# A minibinder for the HTH tetR-type domain-containing protein from Mycobacteriaceae

Target sequence: MPNDDWLVGGDRRRAAADRIYDAATDLIAHEGINQLDIDRLATLVHCSRATVYRYVGGKNDIRNVVVKRAAARIADSVRSAVENLSGRERVVAAIILSVQRIRADPLGQLMISSIHGGTQEVAWLADSPLLAGVASDLTGLAGGDPHAARWVVRVVLSLMYWPAESEDVERLMVEKFVAPVFAE

Starting binder: DDEDEEELKEEIEDILEDFKNYYDDFKKEAADSGDSSAEDAAADAFTFALVVYIILFMFYLFLLKNR

Here is the predicted structure of the unmutated complex.
């Protein structure tokens, strides 16, 4: 029987969807993105298939949302950690923390292991025209040079695929060889 | 082949559009906080934009590789 609680609790509906997305995240993180299955998900959260479809949709819808939630989670974590920094210090922290937070995230680890760094698609990331547009929006940063953003992206990708001996070494590398091209 | 590559480029363009929308929303939120100069808001947006761009792009490639 439907419960009247849904009428007074928009937050309850979001909480229910979030429970389903959290379960899906755990399933994907431990077993892989191809192991997401509505029946398995319904079992994990103790509800029916119909309830899963009603709250969050089908397998592809769920995978898209789970991945976007992971991206947002990591981005917001880095933003929070750097919000009181500026200039070179912020650039260094943003680079190092983004790599660190991706490594710490179970979906981030799965993503890195699933994508080969030498693929054409990763090259397109590094050379995307959007990076030139972003740099031009931030006139004055790094002299307004669009290659500054491209360089940062390549540094982040490099560290993701080829970690240094420790985070301390990675921070030193970024502080010494990357940060000096940015305004203080 | 060319058709698979063109499909991938279109999907990447969709990711970039999602990124642009997220970036614009974030930039507006930072400006609406009323705290700092436009230059400070732009610097916040630059750092955040790069992080979001890398994360969205890599996670979308993750989805594509497992379609």
């Amino acid at each position: 029987m439907p419960n009247d609680d849904w009428l007074v609790g928009g937050d309850r509906r979001r909480a229910a969807a979030d429970r389903i997305y959290d379960a899906a995240t755990d399933l994907i993180a431990h077993e892989g993105i191809n192991q997401l299955d509505i029946d398995r998900l319904a079992t994990l959260v103790h509800c029916s298939r119909a309830t899963v479809y009603r709250y969050v949709g089908g397998k592809n819808d769920i995978r898209n949302v789970v991945v976007k939630r992971a991206a947002a989670r990591i981005a917001d974590s880095v933003r929070s950690a750097v919000e009181n920094l500026s200039g070179r210090e912020r650039v260094v922290a943003a680079i190092i923390l983004s790599v660190q937070r991706i490594r710490a995230d179970p979906l981030g680890q799965l993503m890195i292991s699933s994508i080969h760094g030498g693929t054409q698609e990763v090259a397109w990331l590094a050379d995307s025209p959007l990076l030139a547009g972003v740099a031009s929006d931030l006139t004055g940063l790094a002299g307004g040079d669009p290659h500054a953003a491209r360089w940062v992206v390549r540094v982040v990708l490099s560290l993701m695929y080829w970690p240094a001996e420790s985070e301390d070494v990675e921070r030193l590398m970024v502080e010494k060889f990357v940060a000096p091209v940015f305004a203080e | 082949d060319d058709e698979d590559e063109e499909e991938l480029k279109e999907e990447i363009e969709d990711i970039l559009e999602d990124f642009k929308n997220y970036y614009d929303d974030f930039k507006k939120e930072a400006a609406d906080s009323g705290d700092s100069s436009a230059e400070d808001a732009a610097a916040d947006a630059f750092t955040f934009a790069l992080v979001v761009y890398i994360i969205l792009f890599m996670f979308y490639l993750f989805l594509l590789k497992n379609r």

All structures and binding outcomes here are computed predictions rather than measurements.

## Contacts along both binder helices

Binder A43 grazes target L138, and binder I54 rests on target V153 and V156. What does A43->P/I54->E do to the starting design?

Predicted affinity falls, so the starting design remains the current lead. The variant has no reliable placement on the target. Proline may disrupt helix 2, and glutamate would bring charge against nonpolar valines, but the trial does not separate these effects.

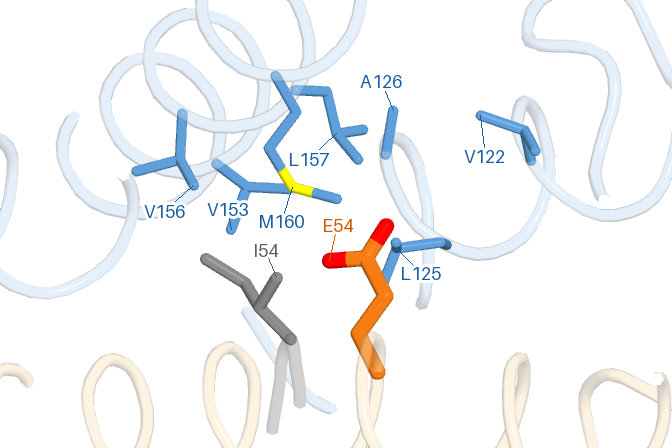
I54->E is overlaid on the earlier pose near target V153 and V156, with the old side chain gray, the new one orange and target residues blue. These views use one predicted model apiece and draw its polar contacts as dashes; the discussion ignores those that don't recur across predictions.

Binder E5 and L8 lie against target W124, with L8 also meeting target E121, while binder L56 brushes target A71. How does E5->I/L8->K/L56->M fare?

The calculation disfavors it, and it is set aside. The new contacts are uncertain, though lysine may cover the target's tryptophan less well than leucine does.

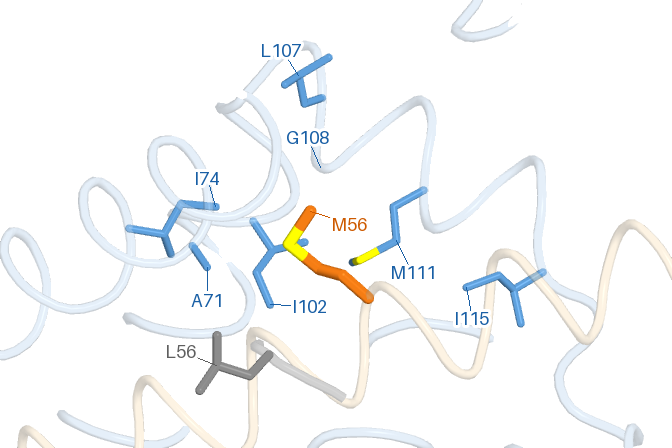
L56->M is overlaid on the earlier pose near target A71, I74 and M111.

Binder F19 touches target L130, binder F57 meets target E121, W124 and L125, and binder K65 forms a salt bridge with E121. What follows from F19->W/F57->Y/K65->E?

These changes are predicted to weaken binding and are dropped. No dependable pose emerges. Reversing the charge beside E121 could cause repulsion, and the larger rings may also fit poorly.

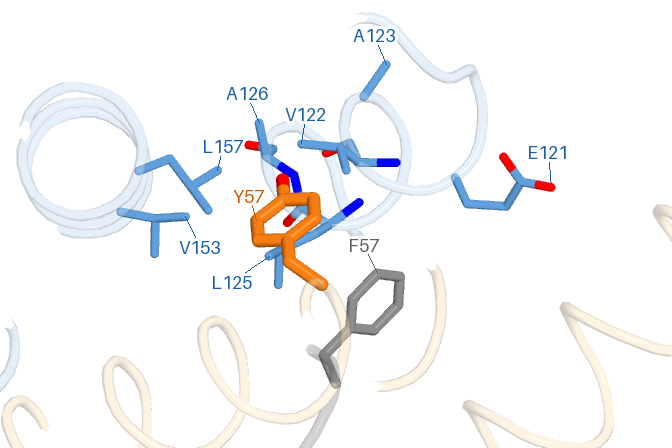
F57->Y is overlaid on the earlier pose near target E121, V122 and L125.

Binder A42 skims target L138, binder F48 contacts target A75 and R79, and binder F62 sits among target I33, L110, M111 and S114. What is the effect of A42->T/F48->S/F62->K?

The set is predicted to destabilize the complex, and the current lead stands. The variant's position is unresolved, but replacing two aromatic rings with polar groups plausibly sacrifices nonpolar packing.

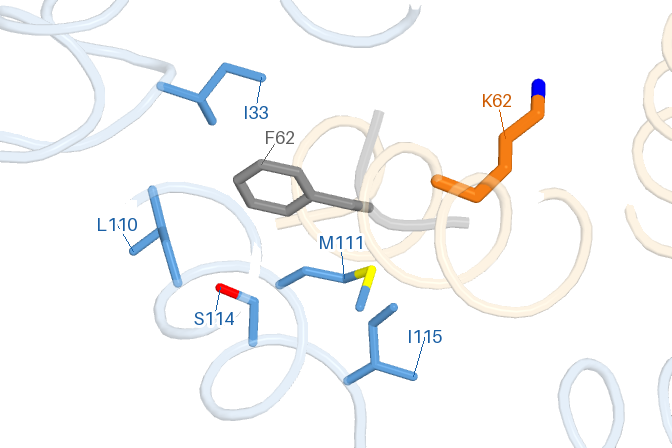
F62->K is overlaid on the earlier pose among target I33, L110 and M111.

Binder I15 has no consistent target partner, binder F19 touches target L130, and binder F48 meets target A75 and R79. How does I15->M/F19->M/F48->M compare?

Predicted affinity rises sharply, making this the current lead. Binder M15 reaches target N64, V67 and K68, binder M19 meets target K68 and A72, and binder M48 only brushes target A75 and D76. Elsewhere, binder E13, K27 and D40 pick up target W124, D137 and S86, respectively. Flexible methionines may seat helix 1 better against the target, although no single change can take the credit.

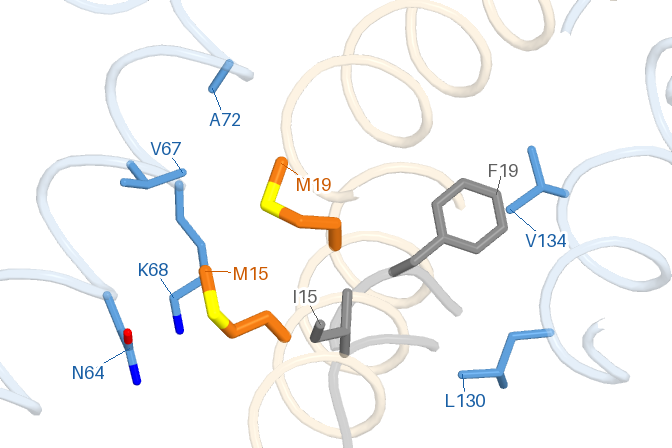
I15->M/F19->M is shown with target N64, V67, K68 and A72.

Binder M15 now lies on target N64, V67 and K68, and binder A42 grazes target D137 and L141. Binder Y53 contacts target L125, L131 and V153 and hydrogen-bonds to the backbone of target L125 and A126. What happens with M15->D/A42->N/Y53->M?

It is strongly disfavored by the calculation and is not kept. With no trustworthy pose, the cause is open: short, charged aspartate may forfeit the packing of M15, and the other changes may contribute.

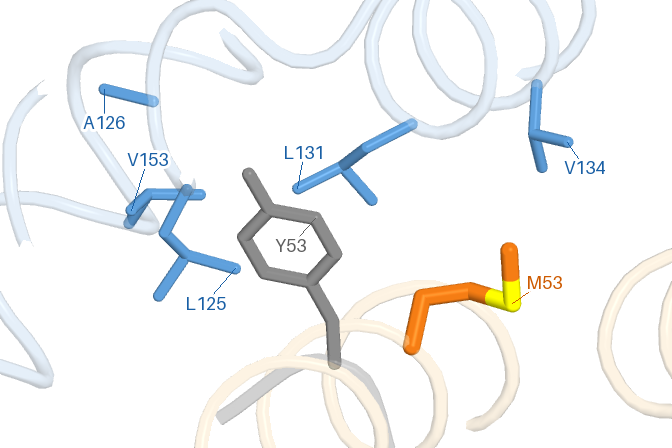
Y53->M is shown with target L125, A126, L131 and V153.

Binder E13 touches target W124, binder M19 spans target K68 and A72, and binder E39 skims target L141. Where does E13->S/M19->T/E39->Y take the design?

Predicted affinity falls steeply, and the changes are discarded. The new contacts cannot be assigned. Short, branched threonine may lack the reach of methionine, and both it and serine tend to make helices less stable.

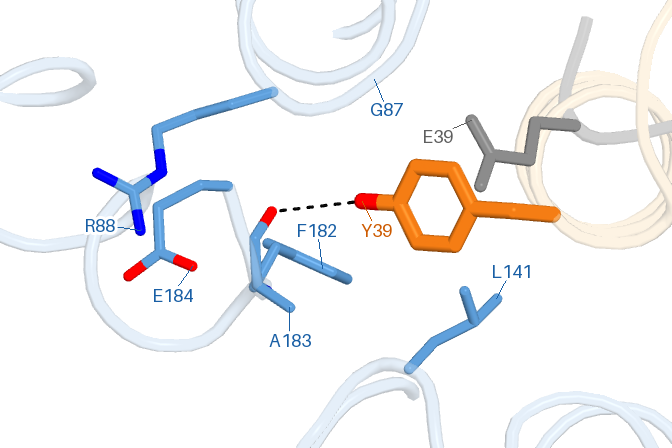
E39->Y is shown with target G87, L141 and F182.

## The C-terminal half of helix 2

Binder M58 nestles among target I102, M111, I112 and M160. What does M58->Y do on its own?

It is predicted to weaken binding greatly, so M58 stays. No reliable arrangement is found. This nonpolar pocket probably accommodates a flexible chain more readily than a rigid ring tipped with a hydroxyl.

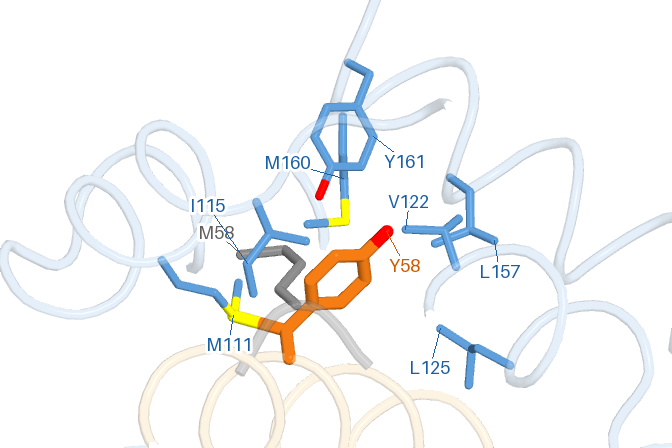
M58->Y is shown with target M111, M160 and Y161.

Binder F59 lies against target R63, V67 and M111. How does the complex respond to F59->V?

The change is predicted to destabilize it severely, and F59 is retained. The pose becomes uncertain; valine is likely too short to cover the surface that the ring spans.

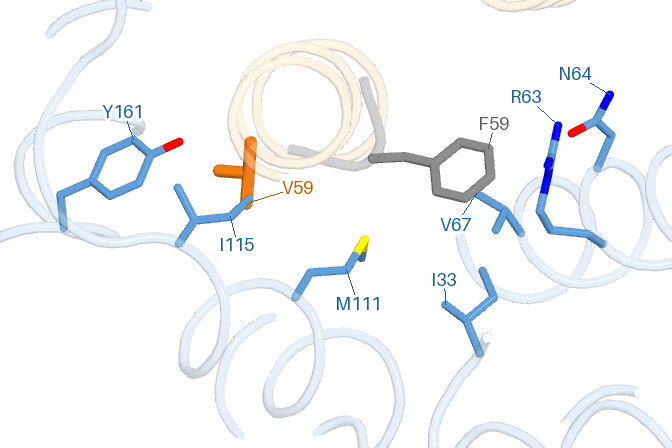
F59->V is overlaid on the earlier pose near target R63, V67 and M111.

Binder I55 contacts target A71 and I102. What comes of I55->F?

The calculation favors it, and F55 joins the current lead. The ring keeps those partners and adds target V67, A70, I74, L107, G108 and M111. Since this change comes alone, the gain is its own, probably because phenylalanine fills a hydrophobic pocket that isoleucine leaves partly empty.

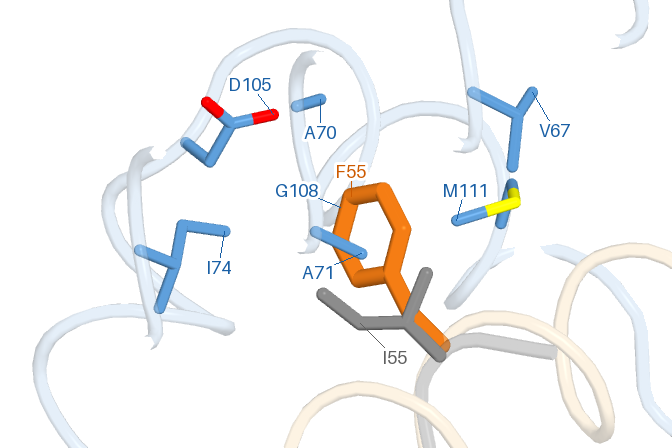
I55->F is shown with target V67, A70, A71, I74 and M111.

Binder E13 touches target W124. Binder Y53 meets target L125, L131 and V153, hydrogen-bonding to the L125 backbone, while binder M58 contacts target I102, G108, M111, I112, M160 and Y161. How does E13->D/Y53->A/M58->V fare?

Predicted affinity falls a long way, leaving the current lead in place. Binder D13 only grazes W124, A53 retains just L131, and V58 keeps only M111 and I112. Each side chain is shorter, so lost packing is a likely cause, though its division among the three is unknown.

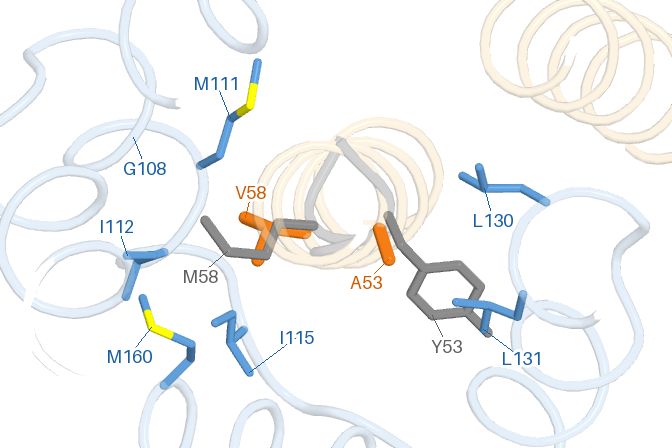
Y53->A/M58->V is shown with target M111, I112, L131 and M160.

Binder F59 covers target R63, V67 and M111, and binder L63 also leans on target R63. What results from F59->L/L63->E?

The pair is heavily disfavored by the calculation and is dropped. The binder shifts: its L59 now meets target I115, V122 and L125, and its E63 meets I115. Farther along the helix, binder A43 loses target R90, and binder F46 loses target V91 and I95. Together with the valine trial, this suggests that a ring at 59 helps position helix 2, although the added charge may matter too.

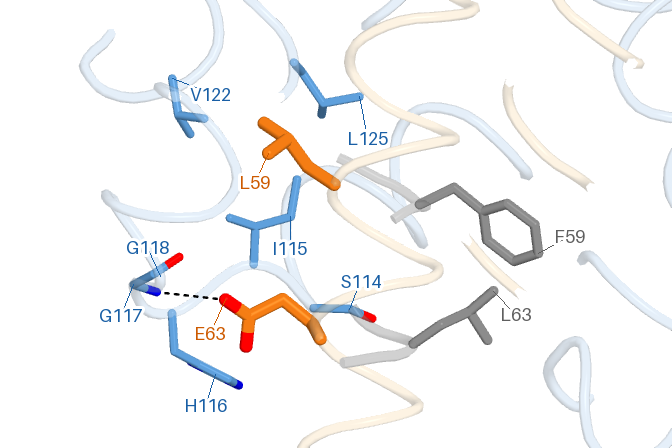
F59->L/L63->E is shown near target I115, V122 and L125, with the old binder overlaid on the new pose.

## The hydrophobic core and its rim

Binder D40 touches target S86, hydrogen-bonds to the backbone of target G87 and forms a salt bridge with target R90. Binder A49 sits against target L130 and V134. What does D40->W/A49->Y bring?

A large fall in predicted affinity rules it out. No dependable structure shows why, but tryptophan cannot preserve the salt bridge, and tyrosine may crowd the space that alanine occupies.

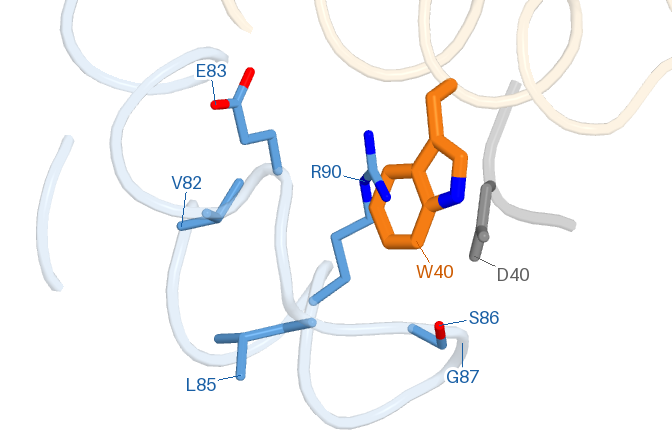
D40->W is overlaid on the earlier pose near target S86, G87 and R90.

Binder K9 rests on target W124, and binder I54 fits among target I102, V153, V156 and L157. How does K9->F/I54->Y turn out?

It is predicted to weaken binding markedly, and neither change is kept. Its contacts are unresolved. As with glutamate earlier, position 54 may resist a polar group among these aliphatic residues, but neither substitution is tested alone.

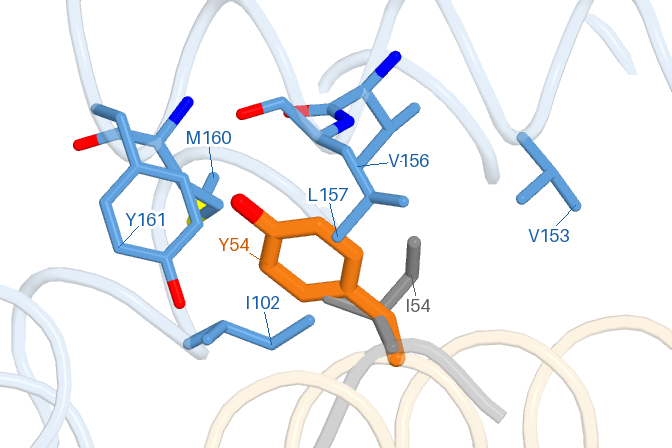
I54->Y is overlaid on the earlier pose among target I102, V153, V156 and L157.

Binder F26 makes no lasting target contact, while binder Y53 meets target L125, L131 and V153 and hydrogen-bonds to the L125 backbone. What is the result of F26->W/Y53->I?

The pair is predicted to strengthen binding, and both changes enter the current lead. Binder W26 reaches target R79, and binder I53 lies on target L130 and L131. Binder F57 also gains target Y161. An indole against arginine, a compact aliphatic chain against leucines, or both could explain the gain. The tyrosine's hydrogen bond appears dispensable in this combination.

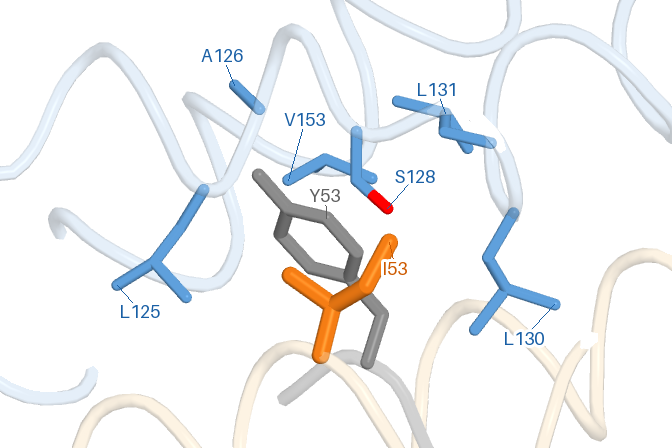
Y53->I is shown with target L125, L130, L131 and V153.

Binder M19 bridges target K68 and A72. What difference does M19->L make?

Predicted affinity falls, so methionine remains. Leucine keeps K68 but loses A72, and binder E11 and M15 lose packing against target N64 and V67, respectively, despite new contacts elsewhere. The longer, unbranched methionine seems better able to hold helix 1 along this surface.

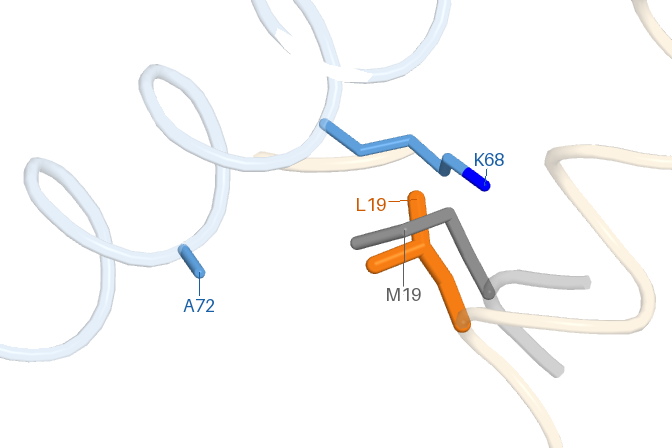
M19->L is shown with target K68 and A72.

Binder T47 contacts target V78 and A94, and binder F57 contacts target V122, L125, L157 and Y161. How does T47->A/F57->L compare with the current lead?

It is disfavored by the calculation and is not adopted. Binder A47 only skims its neighbors, and binder L57 no longer reaches Y161. Both smaller side chains probably leave gaps, and either could account for the decline.

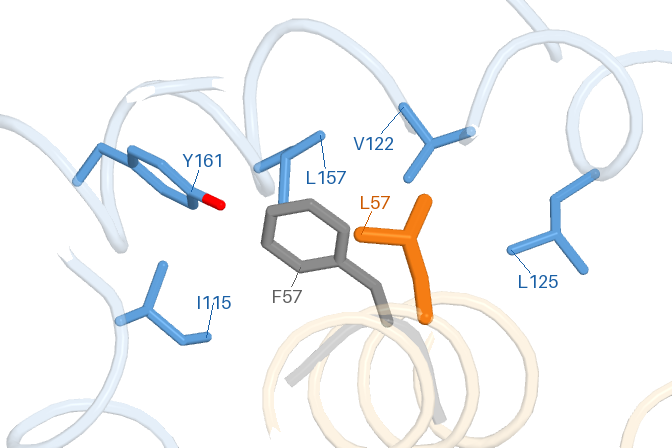
F57->L is shown with target V122, L125, L157 and Y161.

Binder A43 touches target R90, binder F59 covers target R63, V67 and M111, and binder L61 meets target I115 and Q120. What happens with A43->I/F59->Y/L61->I?

Predicted affinity is essentially unchanged, and the current lead is retained. Binder I43 adds target G87, V91 and L141. Binder Y59 preserves the ring's packing and hydrogen-bonds to target R63 and N64, while binder I61 keeps the same partners. Binder E39 loses target G87 and binder F46 loses target I95, which may offset the additions, but the contacts do not settle the matter.

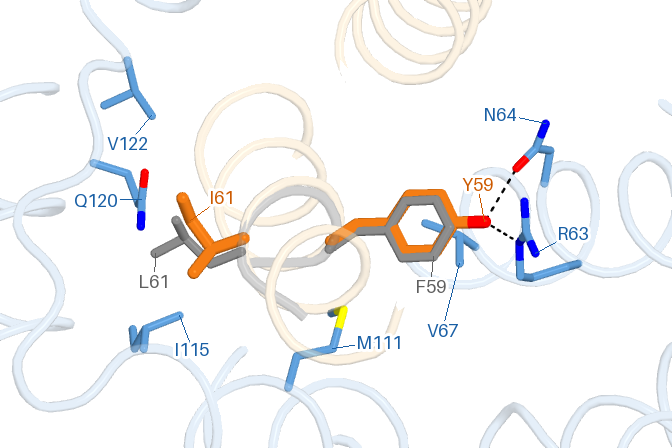
F59->Y/L61->I is shown with target R63, N64, I115 and Q120.

## The interface as a whole

The best design overall carries I15->M/F19->M/F26->W/F48->M/Y53->I/I55->F. The calculation strongly favors it over the start and models its interface with confidence.

Final binder: DDEDEEELKEEIEDMLEDMKNYYDDWKKEAADSGDSSAEDAAADAFTMALVVIIFLFMFYLFLLKNR

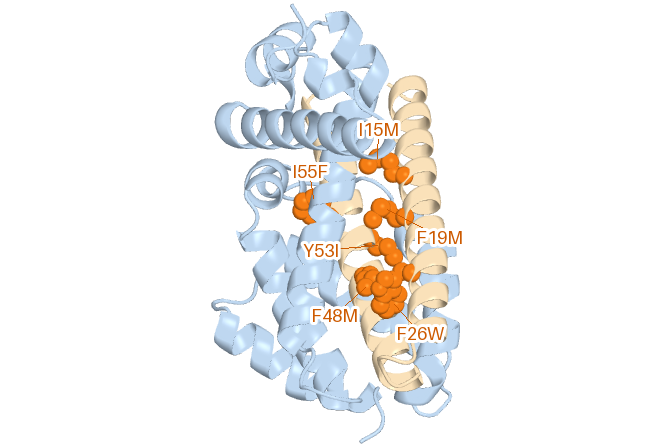
The final complex shows the target in pale blue and the binder in pale orange, with side chains that differ from the start as orange spheres.

The predictions favor a binder whose helix 2 supplies a closely fitted hydrophobic core. The clearest evidence comes from single changes: phenylalanine at binder position 55 for the pocket around target I74 and L107, flexible methionine at 58 beside target M111 and I112, and an aromatic ring at 59 over target V67. Combined changes give more tentative support to binder T47, I53, I54, F57 and F62. Binder F46, L50 and V51 extend the modelled core but are untested.

Along helix 1, the predictions favor methionine at binder position 19 against target K68 and A72. Methionine at 15 and tryptophan at 26, the latter facing target R79, each belong to a favored combination. At the rim, the favored design pairs binder D40 and D44 with target R90, binder E11 with target R63, binder D18 with target K68, and binder K27 with target D137.

The calculation tends to disfavor charge at nonpolar contacts such as binder positions 15, 54 and 62, tyrosine at 54 or 58, and shorter side chains at 57 through 59. Added bulk appears to help only where the target has room for it.